# Designing a nanobody against a Neisseriaceae protein

The target is the large polyvalent protein associated domain-containing protein from Neisseriaceae.

Target sequence: MQANIYTIPVKFDIWDTQYTITDHGDSLSIECPRRQYERGNSQSWGLGYYTETVTHPNQIALIRKMAESGRAGLLSKNSMACFSVEEVIFGLPNAYGWTPEDFD

Starting nanobody, numbered sequentially along the chain: QVQLQESGGGLVQAGGSLRLSCAASERIDSLRAMGWFRQGPGKEREFAAAIHLASDFTYYADSVKGRFTISRDNDKNTVYLQMNSLKPDDTAVYYCAAQVDGSGALFSDENGYDYWGQGTQVTVSS

A model of the two together, with the target as the first chain:
Amino acid sequence: MQANIYTIPVKFDIWDTQYTITDHGDSLSIECPRRQYERGNSQSWGLGYYTETVTHPNQIALIRKMAESGRAGLLSKNSMACFSVEEVIFGLPNAYGWTPEDFD
Amino acid sequence: QVQLQESGGGLVQAGGSLRLSCAASERIDSLRAMGWFRQGPGKEREFAAAIHLASDFTYYADSVKGRFTISRDNDKNTVYLQMNSLKPDDTAVYYCAAQVDGSGALFSDENGYDYWGQGTQVTVSS
């Protein structure tokens, strides 16, 4: 098995947690921290994880770019766009036509 | 297989508020996402708001951002759309939609949604 594994540490409120990206080549499996909201905006990072699967080539490339930096999110070279870790994972920069070359 | 029932639509004056509800026939915490789409008179159906149910990540169309809030109540298997500062242009049939497994699909892409409600009419008078 030749999958590369990356981690992106994040701090949400009082919890240190992480995203774990397993790169299978043609797809990514991403273990993502759950958020738990009850009666408003309470958060708890560390109550478990869920998995997102990514198969679109440019979305994979964008997530690879973020994963190699180890930073939570992407900032474009022209500073006109900033995407959070979740926005990158859920494909927003890909859908707007951004490519990895647009980010540092 | 998942049935969605919208409620809470009606007539409201500009500047007013409404809360739409969408009750699901199955547990919503087993779904990837739920969202709201709307179709105004003579217009194509457009995305309004969505929530990713494992993370509570929310996404809004620019036209409603800051005025609409999507939320959920797992115990009631229900998602809500709180609509504030309503404008006549918000007049539409509002549809609830659910995505069981939409790996990689944008929340705004209606083709990523597997189940749809019948819609509820919202009319905003000037």

All structures and binding effects described here are computed predictions, and none has been measured.

## CDR2 and CDR3 around target Y50 and F90

What does A54R/Y59W/S103N/S108M do to the starting binder?

Result: The variant ranks better and becomes the parent, the design on which later edits are made. In CDR2, R54 rests against target Y50 as alanine did. W59 gives up the tyrosine's hydrogen bond to target Y96 but spreads across target G91, L92 and A95. In CDR3, M108 reaches target A95, where serine made no steady contact, while N103 loses the contact with target T53 and only grazes T55. Wider nonpolar coverage plausibly explains the gain, though no single edit can be credited.

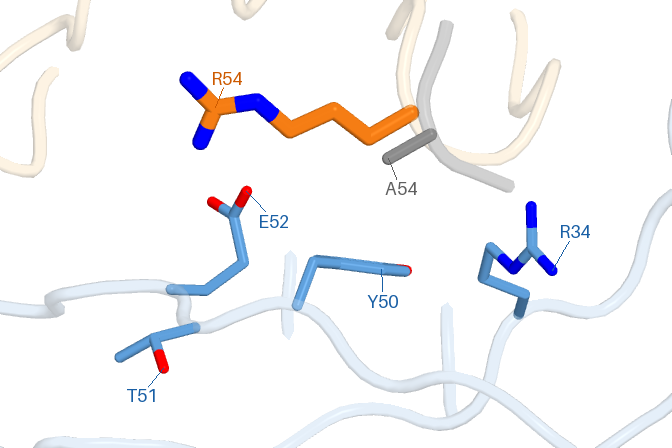
A54R near target R34, Y50 and E52, with the old side chain gray, the new one orange and target residues blue. Throughout, dashed lines are the polar contacts of just the one model drawn; only those that persist from model to model count as bonds in the text.

How does the parent respond to H52F/R54A/S55N/F107L?

Result: Predicted affinity is far lower, and the edits are dropped. F52 keeps the histidine's contacts with target Y50, E52 and F90, but its ring cannot hydrogen-bond to E52. The smaller L107 no longer reaches target F90. A54 still touches target Y50, and N55 hydrogen-bonds to that tyrosine and meets target R35, which apparently does not offset the losses.

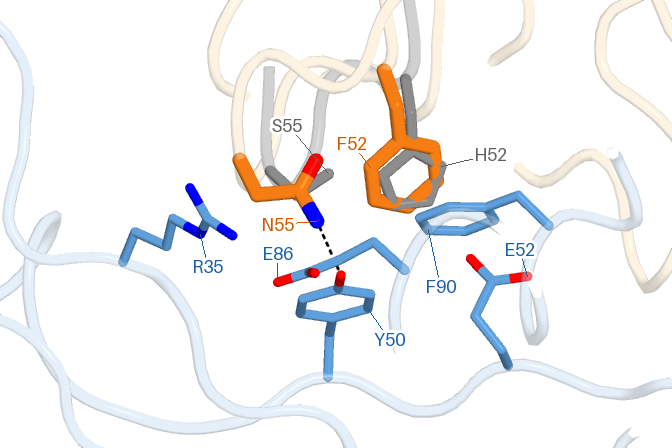
S55N and H52F beside target R35, Y50, E52 and F90.

What follows from R54L/D56N/W59Y/N103F?

Result: This variant underperforms badly in silico. Returning to tyrosine at binder position 59 keeps target L92 but gives up G91 and A95, which may be part of the cost. L54 stays against target Y50, N56 meets target Y37, and binder S55 gains target F90. F103 only skims target T55, so its large ring finds little to cover.

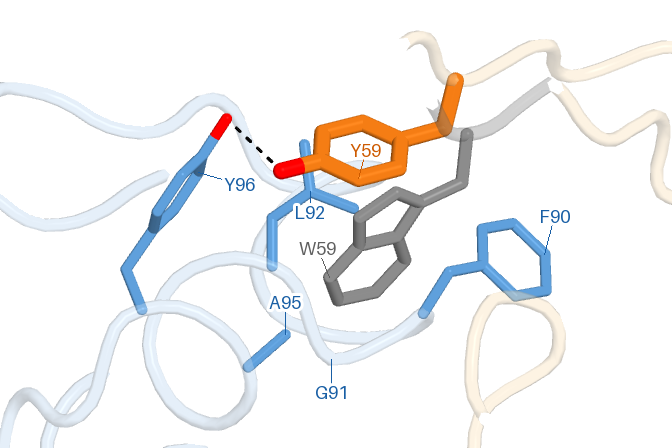
W59Y beside target G91, L92, A95 and Y96.

What is the effect of S55T/D56R/F57Y/L106F?

Result: It ranks far worse, and the binder cannot be placed reliably on the target. In the parent, binder F57 lies against target E86, E87 and F90, S55 against Y50, and L106 against G91, while D56 brushes R35 and Q36. Every edit adds bulk, so crowding is possible, but there are no dependable new contacts to confirm it.

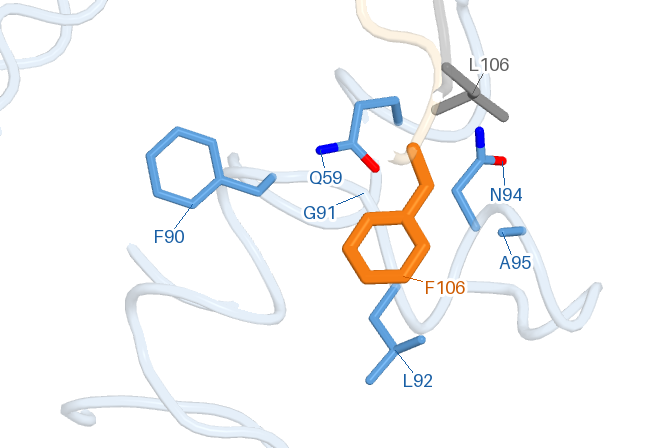
L106F near target F90, G91 and A95.

How does H52R/R54K/F57W/G104F fare?

Result: These edits are expected to reduce affinity sharply, and the binding geometry becomes uncertain. Arginine could in principle pair with target E52, but it replaces a compact ring that both bonds to that glutamate and touches target Y50 and F90. Binder W57 and F104 also need more room, the latter where glycine sat close to target T53, V54, T55 and Q59. The cause cannot be assigned to one edit.

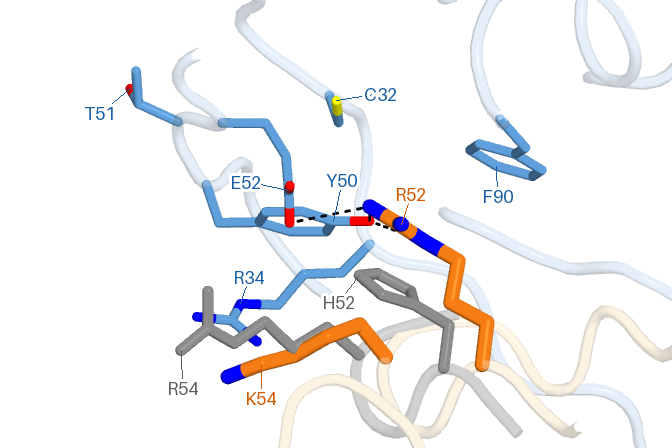
H52R and R54K near target R34, Y50, E52 and F90.

## CDR1 and target E52

What happens with R32W/R54K?

Result: The pair is predicted to be very harmful, and no trustworthy complex emerges. Binder R32 forms a salt bridge with target E52, which uncharged tryptophan cannot reproduce. R54K keeps a long, positive side chain at the position facing target Y50, so the CDR1 edit is the likelier cause.

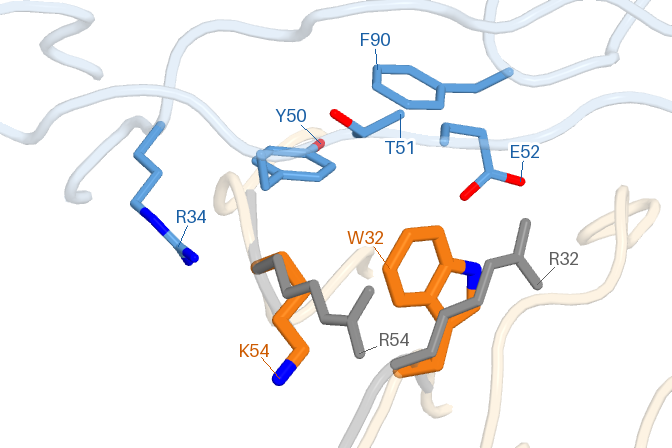
R54K and R32W near target R34, Y50, E52 and F90.

And with R32P/H52N/R54P/L106P?

Result: The variant ranks far below the parent, with its placement unresolved. It replaces both binder residues that bond to target E52, along with side chains touching target Y50 and G91. Proline also restricts the backbone and lacks an amide hydrogen, so introducing it into every CDR may distort the loops.

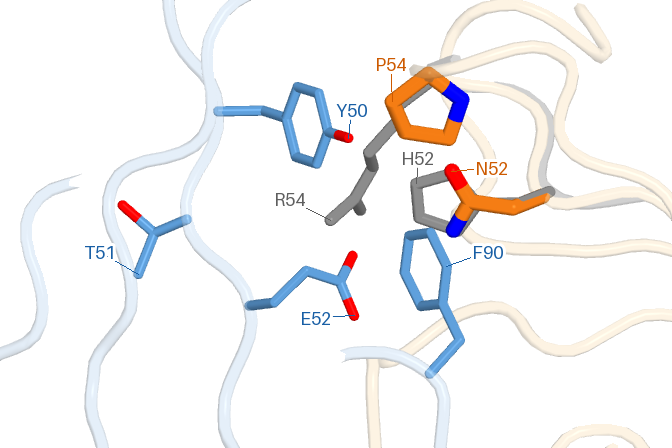
H52N and R54P near target Y50, E52 and F90, with the variant laid onto the parent's pose.

## The CDR2 turn beside target R34 to Y37

What does R54H/D56Y change?

Result: The pair is predicted to be harmless but ranks about level with the parent, so it is not kept. H54 retains target Y50, hydrogen-bonds to target R34 and makes a backbone-to-backbone hydrogen bond with R35. Y56 lies along target R35, Q36 and Y37, a loop that aspartate hardly reached. The added contacts bring no predicted gain, perhaps because bonds on an exposed loop merely replace bonds to water.

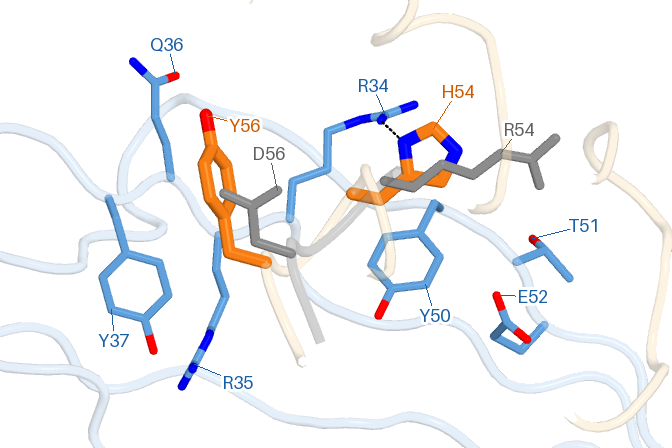
R54H and D56Y beside target R34, R35, Q36, Y37 and Y50.

What about R54L/D56H at the same positions?

Result: Predicted affinity is lower. L54 still touches target Y50, and H56 trades the aspartate's faint contacts with target R35 and Q36 for one with Y37. Leucine cannot offer the polar interactions open to arginine or histidine, but the contacts do not clearly explain the decline.

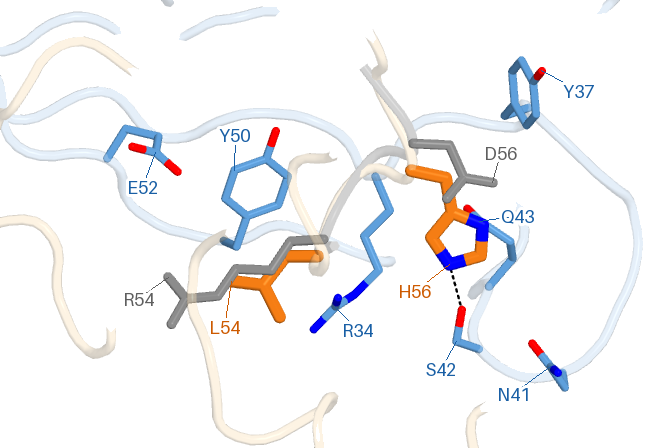
R54L and D56H near target R34, Y37 and Y50.

How does R54K/G104S compare with the parent?

Result: It outperforms the parent in silico and takes its place. K54 keeps the contact with target Y50, while S104 turns the glycine's loose approach into a hydrogen bond with target T55. Elsewhere, binder F57 gains target L92 and binder L106 gains A95. Binder W59 leaves target G91 and A95 to sit against E87, L92 and Y96, hydrogen-bonding to the last. The small hydroxyl side chain may help seat CDR3, although the two edits are not tested apart.

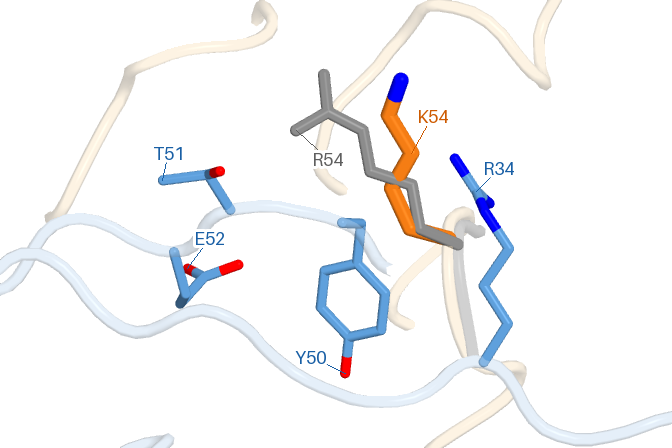
R54K near target R34, Y50 and E52.

## Binder position 59 and the CDR3 contacts

What does W59G/N103F do to the new parent?

Result: A steep drop in affinity is expected, and the complex cannot be modelled with confidence. Glycine removes the whole ring system that covered target E87, L92 and Y96, along with its hydrogen bond. Binder N103 had only a marginal contact with target E52, so the missing tryptophan is the more obvious suspect.

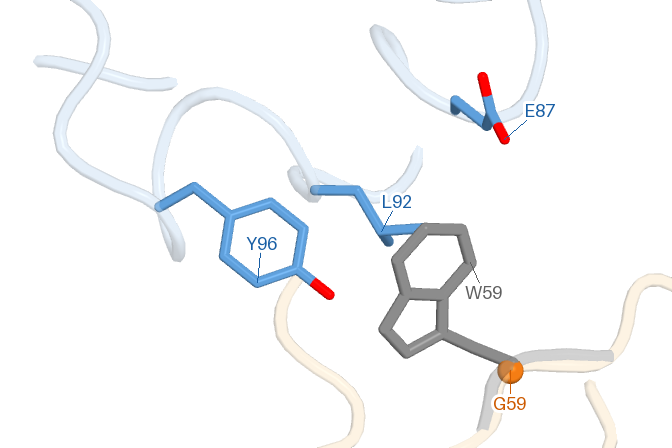
W59G near target E87, L92 and Y96, with the variant laid onto the parent's pose.

Where does H52F/W59Y/S104G/M108S rank?

Result: It ranks far worse, with no dependable binding arrangement. The edits remove the side chains that hydrogen-bond to target E52 and T55, shrink the ring beside target L92, and take methionine away from target A95. Three of them restore starting residues, so the variant probably gives back earlier gains while also losing the histidine.

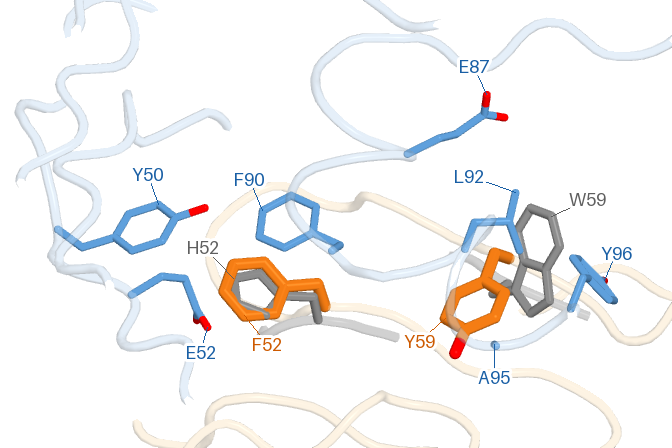
W59Y and H52F near target Y50, E52, F90, L92 and Y96.

What comes of K54G/D56G/M108S/N111K?

Result: Predicted affinity falls a long way, and the binder shifts. G54 only skirts target Y50 and the R34 to Q36 loop, G56 makes little contact, and S108 loses target A95. Binder position 111 has no steady contact before or after. Binder F57 loses target L92, while W59 slides from Y96 back to G91 and A95. The added glycines may leave CDR2 too flexible.

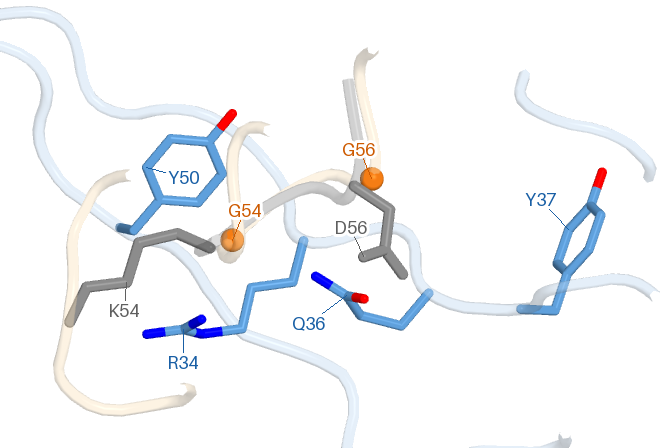
K54G and D56G near target R34, Q36, Y37 and Y50.

How does H52F/L106V perform?

Result: It underperforms the parent in silico. F52 retains target F90 but loses Y50 and the hydrogen bond to E52, and the shorter V106 falls away from target G91 and A95. As the binder moves, its F57 leaves target L92 and its F107 switches from F90 to L92. Binder K54 gains a backbone hydrogen bond with target R35 and binder S55 reaches F90, apparently without making up the difference.

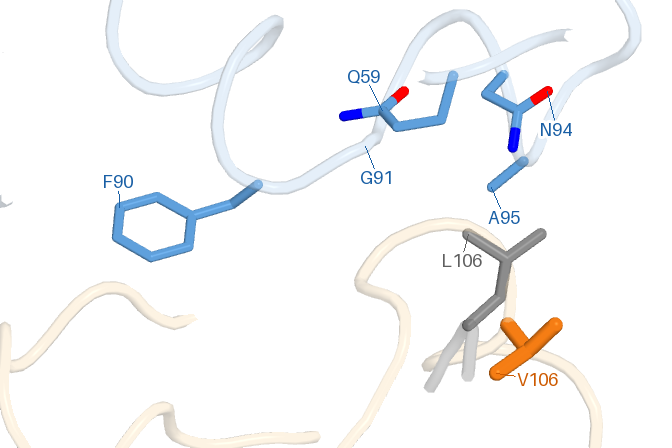
L106V near target F90, G91 and A95.

What is the outcome of S104D/F107K?

Result: The edits are predicted to be strongly harmful. D104 touches target V54 and T55 and hydrogen-bonds to T55 and the backbone of the T53 to H56 stretch, but K107 loses the phenylalanine's contact with target F90. The binder shifts: its S55 and A105 reach target F90 and its N103 reaches T53, while its F57, W59 and L106 lose target L92, Y96 and A95, respectively. The extra polar bonds seem a poor exchange for the nonpolar contacts.

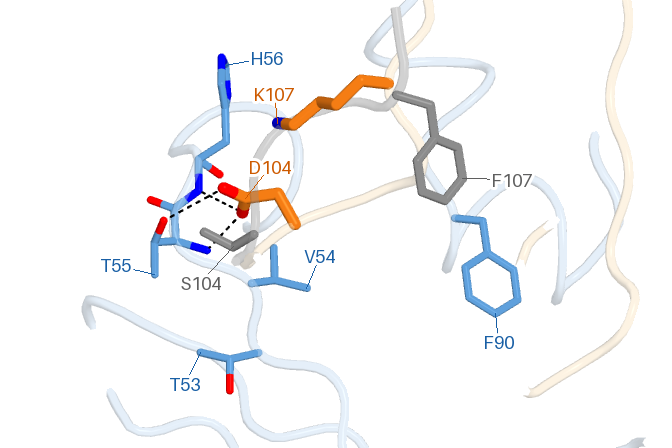
S104D and F107K beside target T53, V54, T55, H56 and F90.

## The target's helical face and neighboring strand

What does S55F/D56Y/F57G/M108R bring?

Result: The variant ranks far worse and has no well-defined position on the target. Glycine strips away binder F57, which spanned target E86, E87, F90 and L92. F55 puts a large ring where a small serine met target Y50, and R108 brings a charge to the methionine's nonpolar contact with target A95. Any of these could contribute, whereas Y56 appeared earlier in a harmless pair.

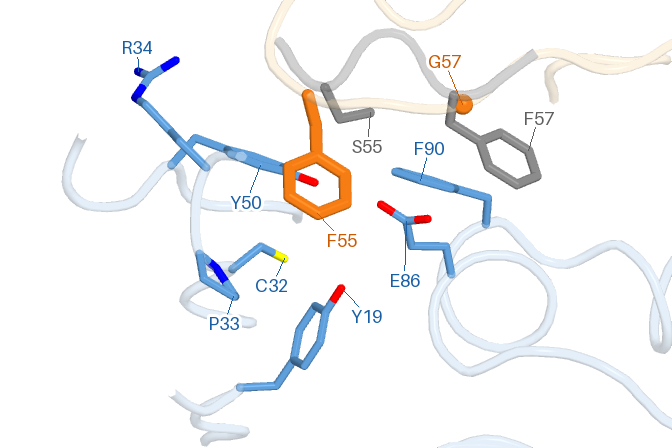
S55F and F57G near target R34, Y50, E86 and F90, with the variant laid onto the parent's pose.

How does the interface take W59E/L106N?

Result: Predicted affinity is much lower. E59 still touches target L92 and hydrogen-bonds to Y96, but loses the ring's broad contact with Y96 and E87. N106 leaves target G91 and hardly reaches A95. Binder M108 also loses target A95, and binder K54 comes close to the like-charged target R34. Since the Y96 bond survives, this surface appears to need nonpolar bulk as well.

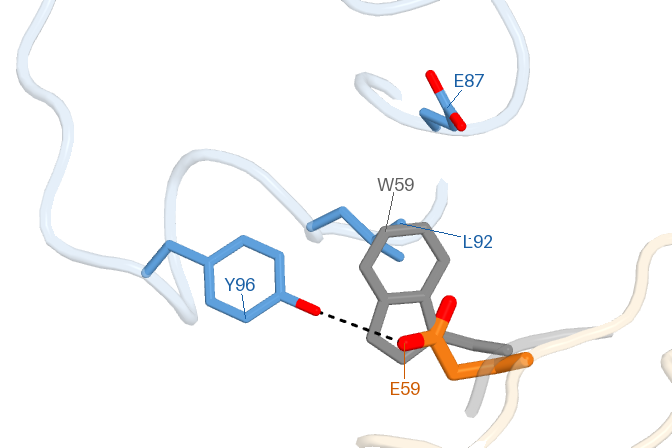
W59E beside target E87, L92 and Y96.

What happens under R32M/H52V/D56I/M108S?

Result: These edits are expected to reduce affinity greatly, and the docking becomes unreliable. Neither M32 nor V52 can replace the salt bridge or hydrogen bond to target E52, which probably leaves that carboxylate without a partner. S108 removes the side chain that reached target A95, while I56 replaces a residue with no steady contact.

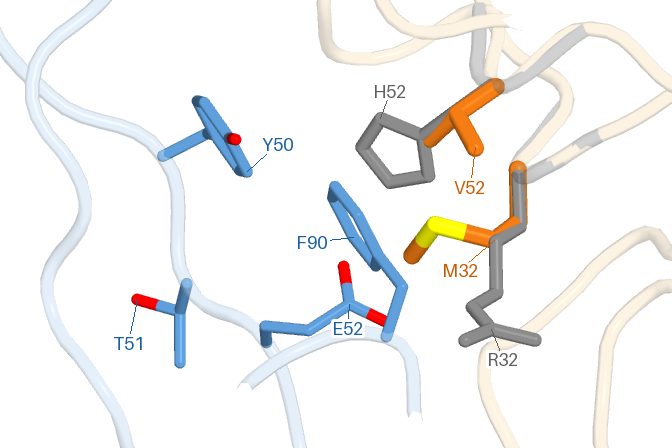
H52V and R32M near target Y50, E52 and F90, with the variant laid onto the parent's pose.

How does R32K/W59I fare?

Result: It falls far behind the parent in silico. K32 preserves the salt bridge with target E52, but I59 only brushes target L92 and loses E87 and Y96. The binder shifts, so that its A105 gains target Q59 while its S55, S104 and L106 lose target Y50, T55 and G91, respectively. With the charge pair intact, the missing tryptophan is the likelier cause, suggesting that a smaller nonpolar side chain is not enough.

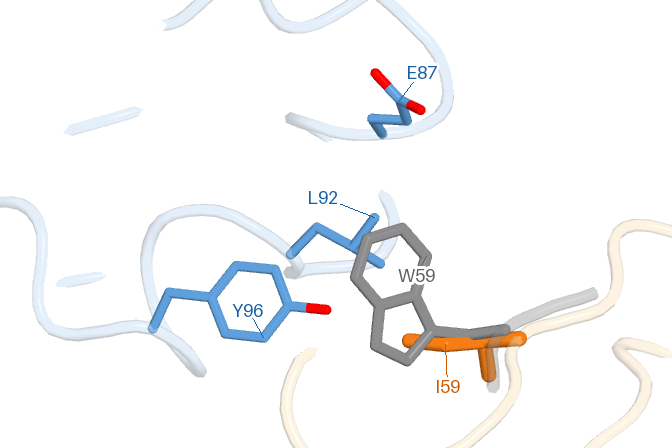
W59I beside target E87, L92 and Y96.

## What the target wants from a binder

The best design overall is the R54K/G104S variant, which carries A54K/Y59W/S103N/G104S/S108M relative to the start. It ranks far better than the starting nanobody, and its interface is predicted with confidence.

Final sequence: QVQLQESGGGLVQAGGSLRLSCAASERIDSLRAMGWFRQGPGKEREFAAAIHLKSDFTWYADSVKGRFTISRDNDKNTVYLQMNSLKPDDTAVYYCAAQVDGNSALFMDENGYDYWGQGTQVTVSS

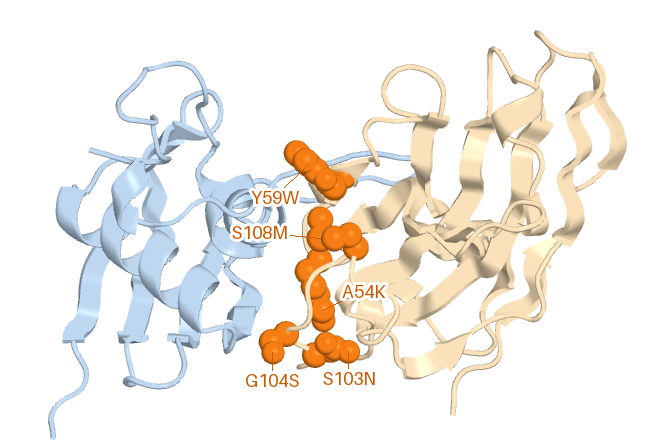
The whole final complex, with the target pale blue, the binder pale orange and side chains that differ from the start as orange spheres.

Every variant combines edits, so preferences at individual positions are inferences. On the target's helical face, the predictions favor broad aromatic and nonpolar coverage. Binder F57 spans target E86, E87, F90 and L92, and binder W59 covers E87, L92 and Y96. From CDR3, F107 supplies a ring against target F90, while L106 and M108 have the length to reach A95.

Along the target's strand, the predictions favor specific polar partners. Target E52 pairs with a positive side chain at binder position 32 and a hydrogen-bonding histidine at 52. Target Y50 is met by binder H52, K54 and the small S55, and target T55 bonds to binder S104.

The predictions weigh against removing the partners of target E52, shrinking the side chains at binder positions 57, 59, 106 and 107, or making the nonpolar contacts polar. Variants with several prolines or added glycines in the loops also rank poorly. Extra contacts with the target's R34 to Y37 loop bring no predicted benefit, and added hydrogen bonds do not rescue variants that lose their hold on the helical face.